User: The target is a bacterial YdhG-like domain-containing protein: MTPSEQIDDYIAALTDWRGPILAKVRKAFLAADPAMVEQWKYMGSPVWERSGVIAVGNAHKDKVKLTFSHGAALDDPDKLFNNCNGKVWKAIDIHEGDDVDAAALQALIGRAIAFNLTKVKAKK

The starting nanobody, numbered sequentially, is: QLQLVESGGGLVQAGGSLRLSCTASGSAKKMGWFRQGPGKEREFVAVIDTDAGPIYYVDSVKGRFTISRDNAKNTLYLQMNSLKSEDTAVYYCAAVESDYGPHFYWGKGTRVTVSS

Here is the predicted structure of the unmutated complex.
Amino acid sequence: MTPSEQIDDYIAALTDWRGPILAKVRKAFLAADPAMVEQWKYMGSPVWERSGVIAVGNAHKDKVKLTFSHGAALDDPDKLFNNCNGKVWKAIDIHEGDDVDAAALQALIGRAIAFNLTKVKAKK
Amino acid sequence: QLQLVESGGGLVQAGGSLRLSCTASGSAKKMGWFRQGPGKEREFVAVIDTDAGPIYYVDSVKGRFTISRDNAKNTLYLQMNSLKSEDTAVYYCAAVESDYGPHFYWGKGTRVTVSS
Repeated sequence: MTPSEQIDDYIAALTDWRGPILAKVRKAFLAADPAMVEQWKYMGSPVWERSGVIAVGNAHKDKVKLTFSHGAALDDPDKLFNNCNGKVWKAIDIHEGDDVDAAALQALIGRAIAFNLTKVKAKK
Repeated sequence: QLQLVESGGGLVQAGGSLRLSCTASGSAKKMGWFRQGPGKEREFVAVIDTDAGPIYYVDSVKGRFTISRDNAKNTLYLQMNSLKSEDTAVYYCAAVESDYGPHFYWGKGTRVTVSS
């Protein structure tokens, strides 16, 4: 089973509001870059990678959480990050009834991709 | 350091049942079962999100195995029914404390042998 098929099953198992929201989020990650790679890590979480981890998705009891691996380094003009407990990783907590601004999310994902590409070039 | 202690392994006839338990010393975000059969790599079996996320099974055990958890006791269960010889393995409890990162904890394993 491929990681994308595992993410399909993950979303399908969410028969409440979390399913459609995570599907919308996934669409934004895939639309941000045709080279985006889906992975299945951290004991069963969707992961989106482009030259390293971009973000990890999780469906919890009362939220869908997107945790960006380099969130602290990303410009966030739309103030999407609302869970900033980590020093490097920052999260977007989406609650029932929240609207997901797909364009703003895709722009943030684009900045995360650009950051990862810069770090790869710096290591060379 | 999160500690995981498995129990419930043993010898069972094909078609039989076993229930594995795993007690955690503290809270985890996800808990699951992996297994390693003779001459094989460790493989995923089942995972449960401790905060009402989805339950996921590998296809080969779907419909036969049931993962469950007692959150008050930090105890993970795996009910294994209709056991097959292919299910013979050392079963490992695993846990993560966060939604990401390298804090992946393993138990020592419990052996399950299914004889025909």

Advisor: All structures and binding effects here are computed rather than measured.

User: How does affinity compare if the nanobody differs only by K30R and V47Y?

Advisor: Predicted affinity is lower. Both binder side chains grow, but neither this mutant nor its parent, the starting design, has a reliable pose, so contacts cannot explain the drop.

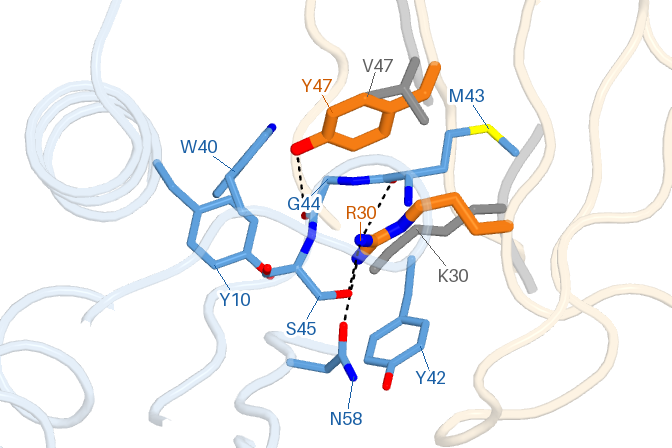
K30R and V47Y (old side chains gray, new orange), with target residues including Trp40, Tyr42 and Met43 in blue. In every panel, a dashed line is a polar contact in that particular model; only those that persist from model to model count as bonds in the text.

User: Which way does binding move with D49G?

Advisor: Neither way, by prediction, so the parent stays. Binder Asp49 loses its acidic side chain, and the binding geometry remains unresolved.

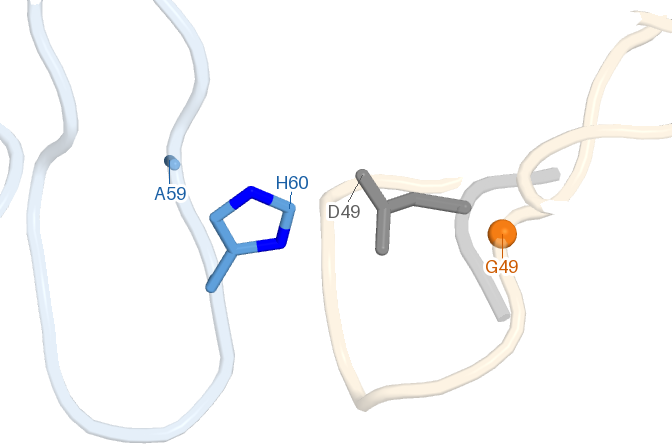
D49G with target Ala59 and His60.

User: Would V96L be an upgrade?

Advisor: Yes, a predicted upgrade, and it becomes the parent. A credible pose appears, with binder Leu96 against target Tyr42 and Met43. Leucine reaches farther than valine, which may help it fit this hydrophobic patch.

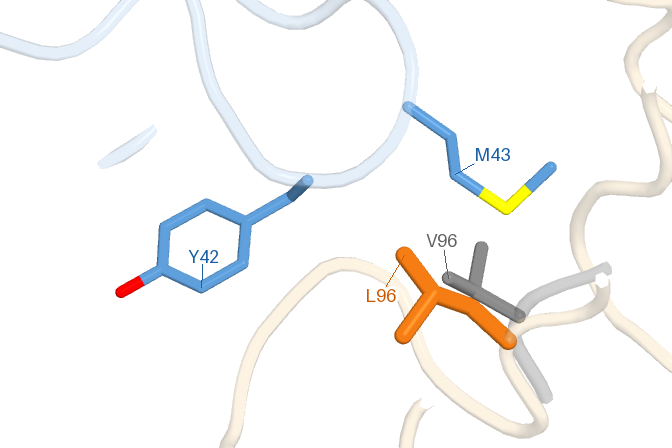
V96L with target Tyr42 and Met43.

User: I only have budget for improvements. Does Y100D with H103F qualify?

Advisor: It doesn't; predicted binding falls sharply. The parent's Tyr100 rests on target Thr67 and Trp89, while its His103 has no consistent partner. The mutant cannot be placed reliably. Losing the tyrosine ring may matter, but either change could be responsible.

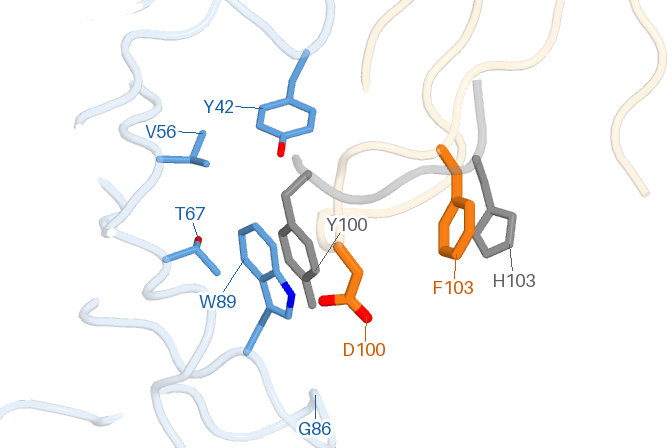
Y100D and H103F overlaid on the parent's pose, with target Tyr42, Thr67 and Trp89.

User: What happens to affinity with K30Y and L96M?

Advisor: It is computed to be much lower. The parent's Lys30 lies against target Met43 and hydrogen-bonds to Ser45, Asn58 and the Tyr42 backbone. Tyrosine probably cannot reproduce that network, and the mutant, whose pose is uncertain, also gives up the favorable Leu96.

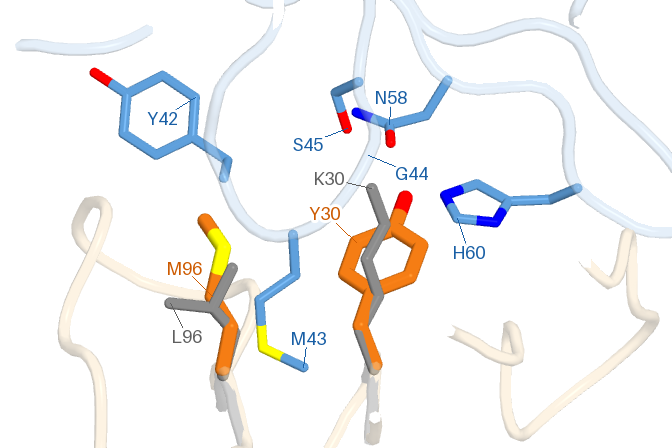
K30Y and L96M overlaid on the parent's pose, with target Tyr42, Met43, Ser45 and Asn58.

User: In which direction do K30Y and P54V take binding?

Advisor: Steeply downward in the prediction. Binder Lys30 goes again, now alongside Pro54, which sits against the target's Tyr10 and Leu14. No dependable pose remains. The shared K30Y is the natural suspect, though neither pair isolates it.

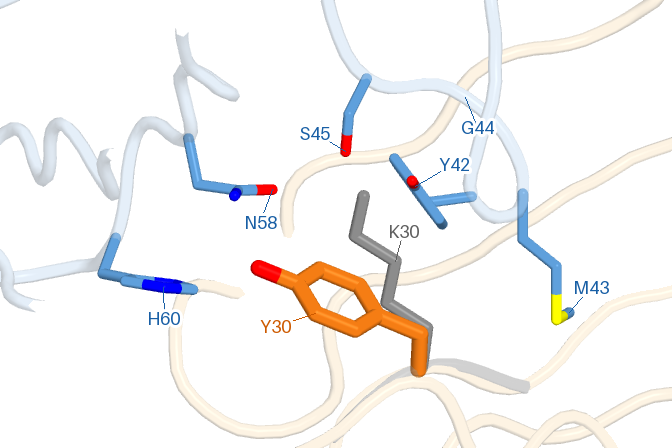
K30Y overlaid on the parent's pose, with target Tyr42, Met43, Ser45 and Asn58.

User: Suppose I swap in A95M and Y100L. Is that an upgrade?

Advisor: No, a large predicted downgrade. Binder Ala95 only grazes target Met43, and a methionine may not fit there. Leucine may also substitute poorly for the flat ring of binder Tyr100 against target Thr67 and Trp89. The mutant's placement is too uncertain to tell.

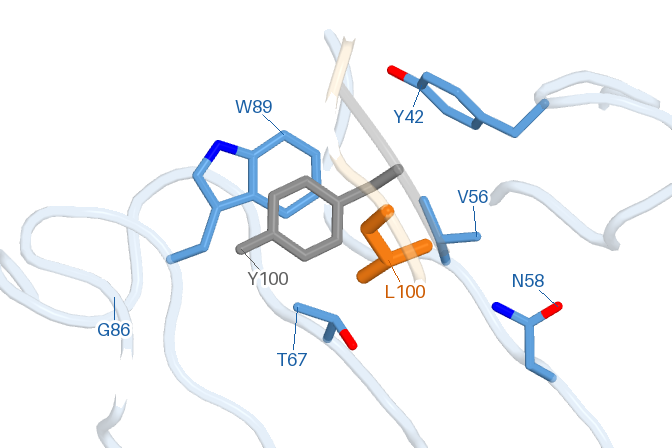
Y100L with target Thr67, Gly86 and Trp89.

User: Does S98D with Y100E earn a place in my budget?

Advisor: It does; predicted binding rises greatly, making this the parent. Binder Ser98 has no stable partner, whereas Asp98 hydrogen-bonds to target Asn58 and His60 and makes a backbone hydrogen bond with Lys65. Binder Glu100 lies on target Asn85 and Gly86, instead of the tyrosine's Thr67 and Trp89.

The pose shifts, bringing binder Lys29 to target Ala59 and His60, while binder Ala52 leaves target Arg18 and Lys61. A carboxylate plausibly suits the hydrogen-bond donors around binder position 98, but the gain belongs to the pair.

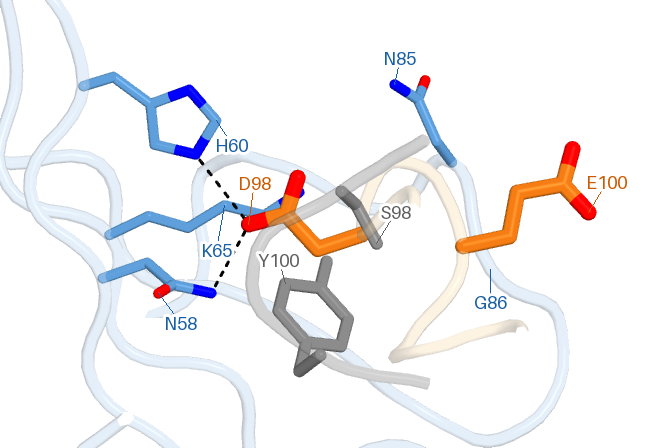
S98D and Y100E, the old binder overlaid on the new pose, with target Asn58, His60, Lys65, Asn85 and Gly86.

User: How does K30H alone compare in affinity?

Advisor: Modelled affinity is lower. Binder His30 keeps hydrogen bonds to target Ser45, Asn58 and the Met43 backbone, but loses those to the Tyr42 and Gly44 backbones. Lysine's flexible reach and ammonium group seem better suited to this cluster of carbonyls.

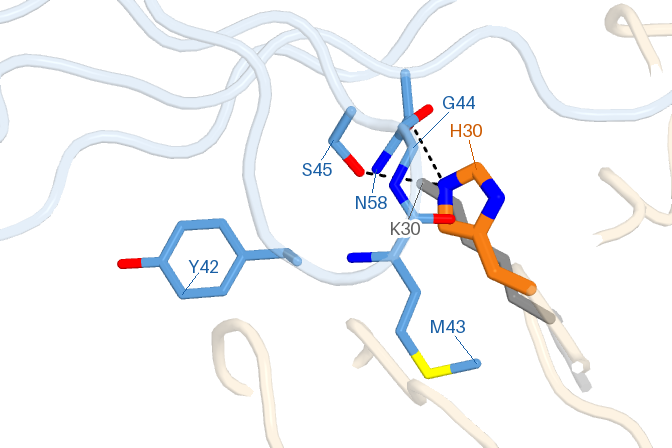
K30H with target Tyr42, Met43, Gly44, Ser45 and Asn58.

User: Where does binding go with T50L and D98E?

Advisor: Far downward, by prediction. Neither side chain at binder position 50 engages the target consistently. Binder Glu98 keeps target Asn58 and forms a salt bridge with Lys65, but loses the His60 bond and the backbone bond with Lys65. Its extra carbon may spoil the spacing.

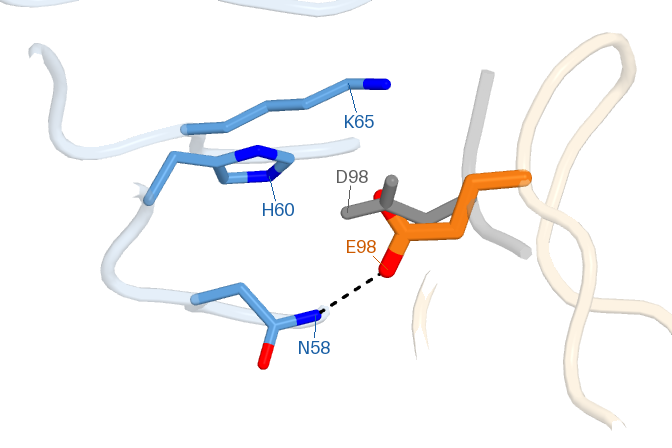
D98E with target Asn58, His60 and Lys65.

User: Would D51Y with D98E be an upgrade?

Advisor: No, a major computed downgrade. Binder Tyr51 retains aspartate's contacts with target Arg18, His60 and Lys61, while binder Glu98 holds only a salt bridge to target Lys65. Both D98E mutants suggest that charge alone is insufficient, though each carries a second change.

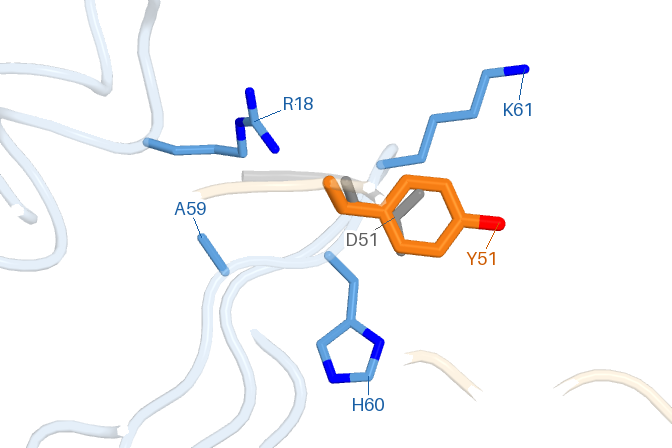
D51Y with target Arg18, His60 and Lys61.

User: Is G32D worth funding as an improvement?

Advisor: No; expected binding drops heavily. Binder Gly32 just brushes target Met43. Aspartate presses against that methionine, while binder Phe34 and Ala94 lose contact with it. The added bulk and charge probably disrupt a hydrophobic pocket.

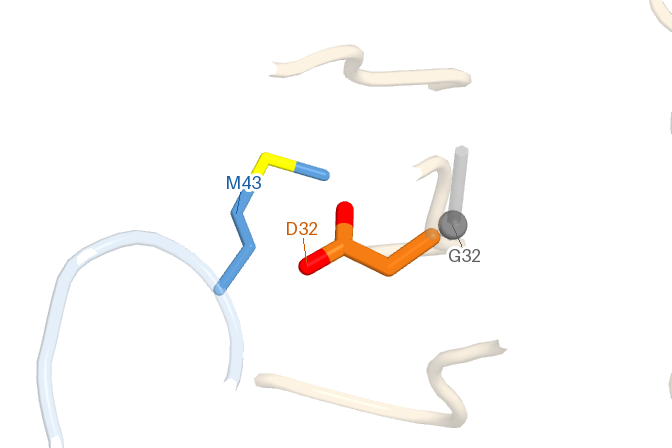
G32D with target Met43.

User: Imagine only P102E differs. How does affinity compare?

Advisor: It is predicted to be far lower. Binder Pro102 nestles against target Tyr42 and Trp89, whereas glutamate scarcely reaches Trp89. The pose moves, and binder Lys29 loses target Ala59 and His60. Proline likely supplies both loop rigidity and a nonpolar face for those aromatic rings.

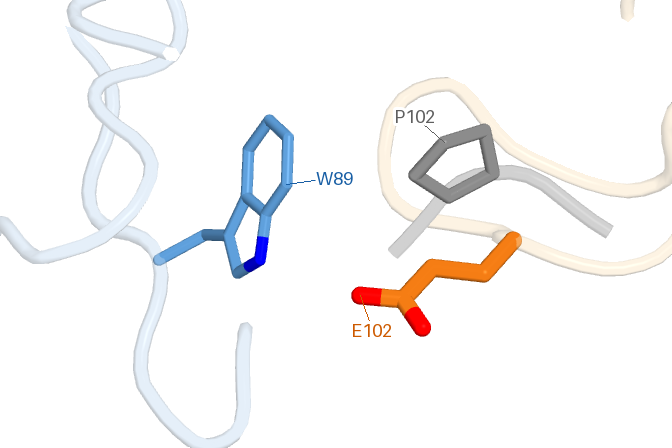
P102E, the old binder overlaid on the new pose, with target Trp89.

User: Which way do K29F and T50L move binding?

Advisor: Upward in the prediction, so this becomes the parent. Binder Phe29 gives up lysine's hydrogen bond to the target Ala59 backbone but covers Asn58 as well as His60. Binder Leu50 gains a backbone hydrogen bond with target Lys61, and binder Asp51 a hydrogen bond to target His60. Either the ring's broader packing or the new bonds could explain the gain.

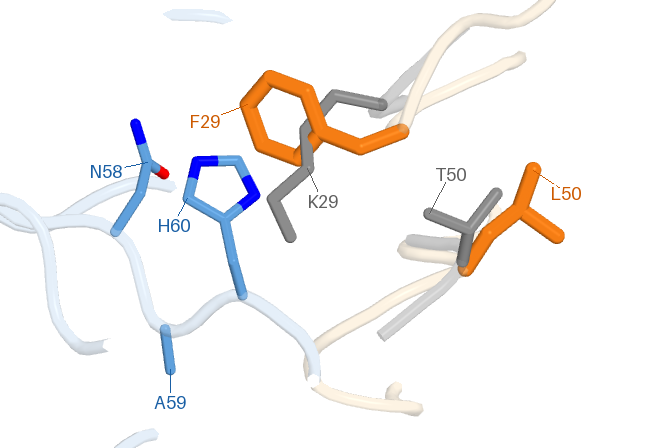
K29F and T50L with target Asn58, Ala59 and His60.

User: Is swapping in D51G and L96V an upgrade?

Advisor: No, a predicted downgrade. Binder Gly51 keeps the backbone bond with target Arg18 but loses His60 and Lys61. Binder Val96 touches target Tyr42 and Met43, yet the earlier single change favors leucine, so both changes may contribute.

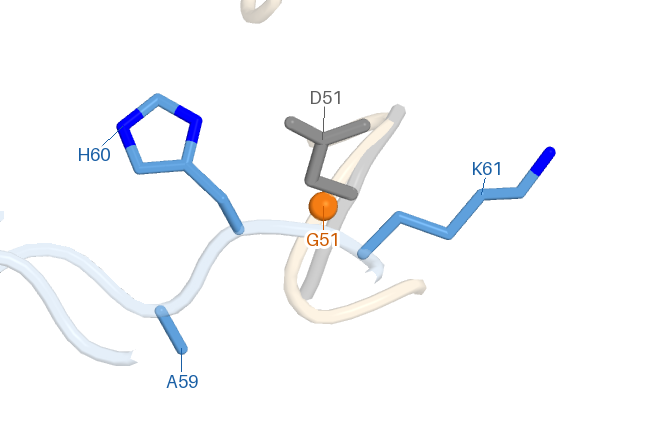
D51G with target Ala59, His60 and Lys61.

User: Does K30Y with L50Q qualify for my budget?

Advisor: It doesn't; computed binding is much weaker, with no trustworthy pose. The parent's Leu50 bonds with target Lys61 through the backbone, which glutamine could also do. Suspicion again falls on losing binder Lys30 and its bonds to target Tyr42, Gly44 and Ser45.

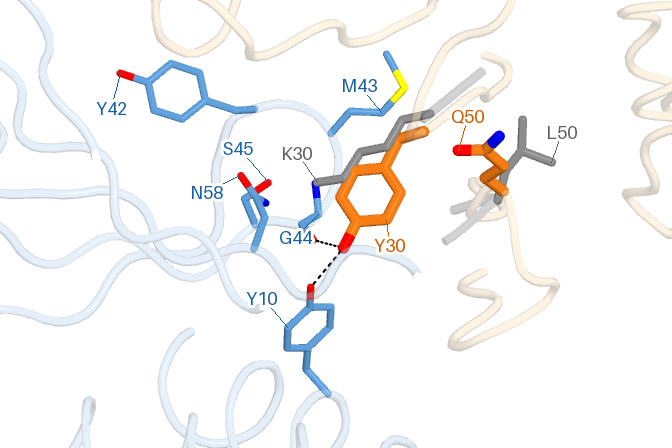
K30Y and L50Q with target Tyr42, Met43, Gly44 and Ser45.

User: How does affinity fare with D49I and P54Y?

Advisor: It is modelled as much lower. Both binder positions touch the target only lightly, with position 54 trading target Ala13 for Asp9 and Trp40. The damage may be indirect: binder Asp51 loses its bonds to target Arg18 and His60, and binder Ala52 leaves target Tyr10, suggesting a disturbed loop.

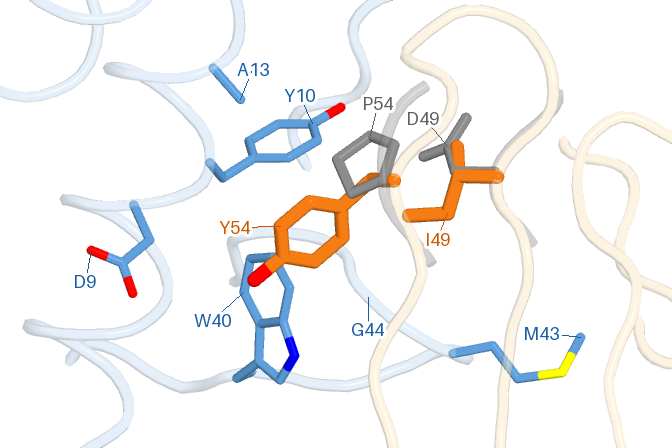
D49I and P54Y with target Asp9, Tyr10, Ala13, Trp40 and Gly44.

User: What direction does binding take with V47Y and G101R?

Advisor: No clear shift is predicted, so the parent stays. Binder Tyr47 keeps valine's contact with target Met43 and adds hydrogen bonds to Trp40 and the Gly44 backbone. Binder Arg101 leans on target Trp89, which glycine only skims. However, binder Asp98 loses its hydrogen bonds with target Asn58 and Lys65, perhaps cancelling those gains.

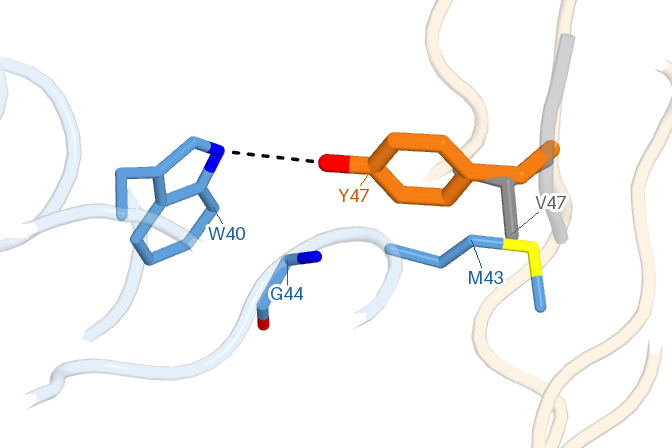
V47Y with target Trp40, Met43 and Gly44.

User: Would A52N and L96T be an upgrade?

Advisor: No, a severe predicted downgrade. Binder Asn52 exchanges alanine's packing against target Tyr10 for hydrogen bonds to Arg18 and the Ala59 backbone. Binder Thr96 brings a polar group to target Tyr42 and Met43, and binder Lys30 loses its bond to that tyrosine's backbone. The new bonds may not repay the poorer hydrophobic fit.

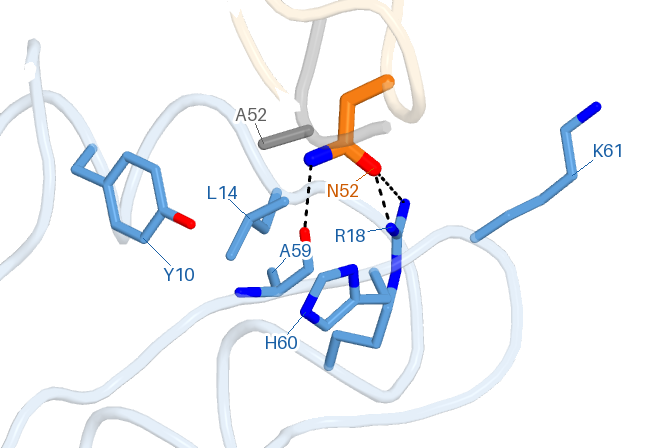
A52N with target Tyr10, Arg18 and Ala59.

User: Which design comes out best?

Advisor: The one carrying K29F, T50L, V96L, S98D and Y100E, predicted to bind far better than the start, with a confidently modelled interface: QLQLVESGGGLVQAGGSLRLSCTASGSAFKMGWFRQGPGKEREFVAVIDLDAGPIYYVDSVKGRFTISRDNAKNTLYLQMNSLKSEDTAVYYCAALEDDEGPHFYWGKGTRVTVSS

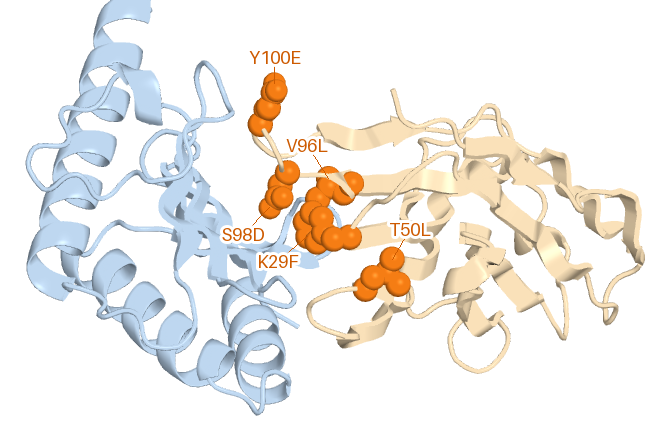
The whole final complex, target pale blue and binder pale orange, with side chains that differ from the start as orange spheres.

User: What does this target want from a binder?

Advisor: The predictions favor a nonpolar surround for target Tyr42 and Met43, built from binder Phe34, Val47, Ala94, Leu96, Pro102 and Phe104, with Gly32 leaving room. Beside it, binder Lys30 donates hydrogen bonds to the target backbone. Single changes support Lys30, Gly32, Leu96 and Pro102 most directly.

Paired changes favor a short acid at binder position 98 facing target Asn58, His60 and Lys65, accompanied by binder Glu100. They also favor the binder's aromatic Phe29 with Leu50, and keeping its Asp51 and small Ala52.

The predictions argue against rings at binder position 30, acids at 32 or 102, and probably a longer acid at 98 or a polar residue at 96. Extra hydrogen bonds bring no expected benefit in these mutants when they displace contacts already in place.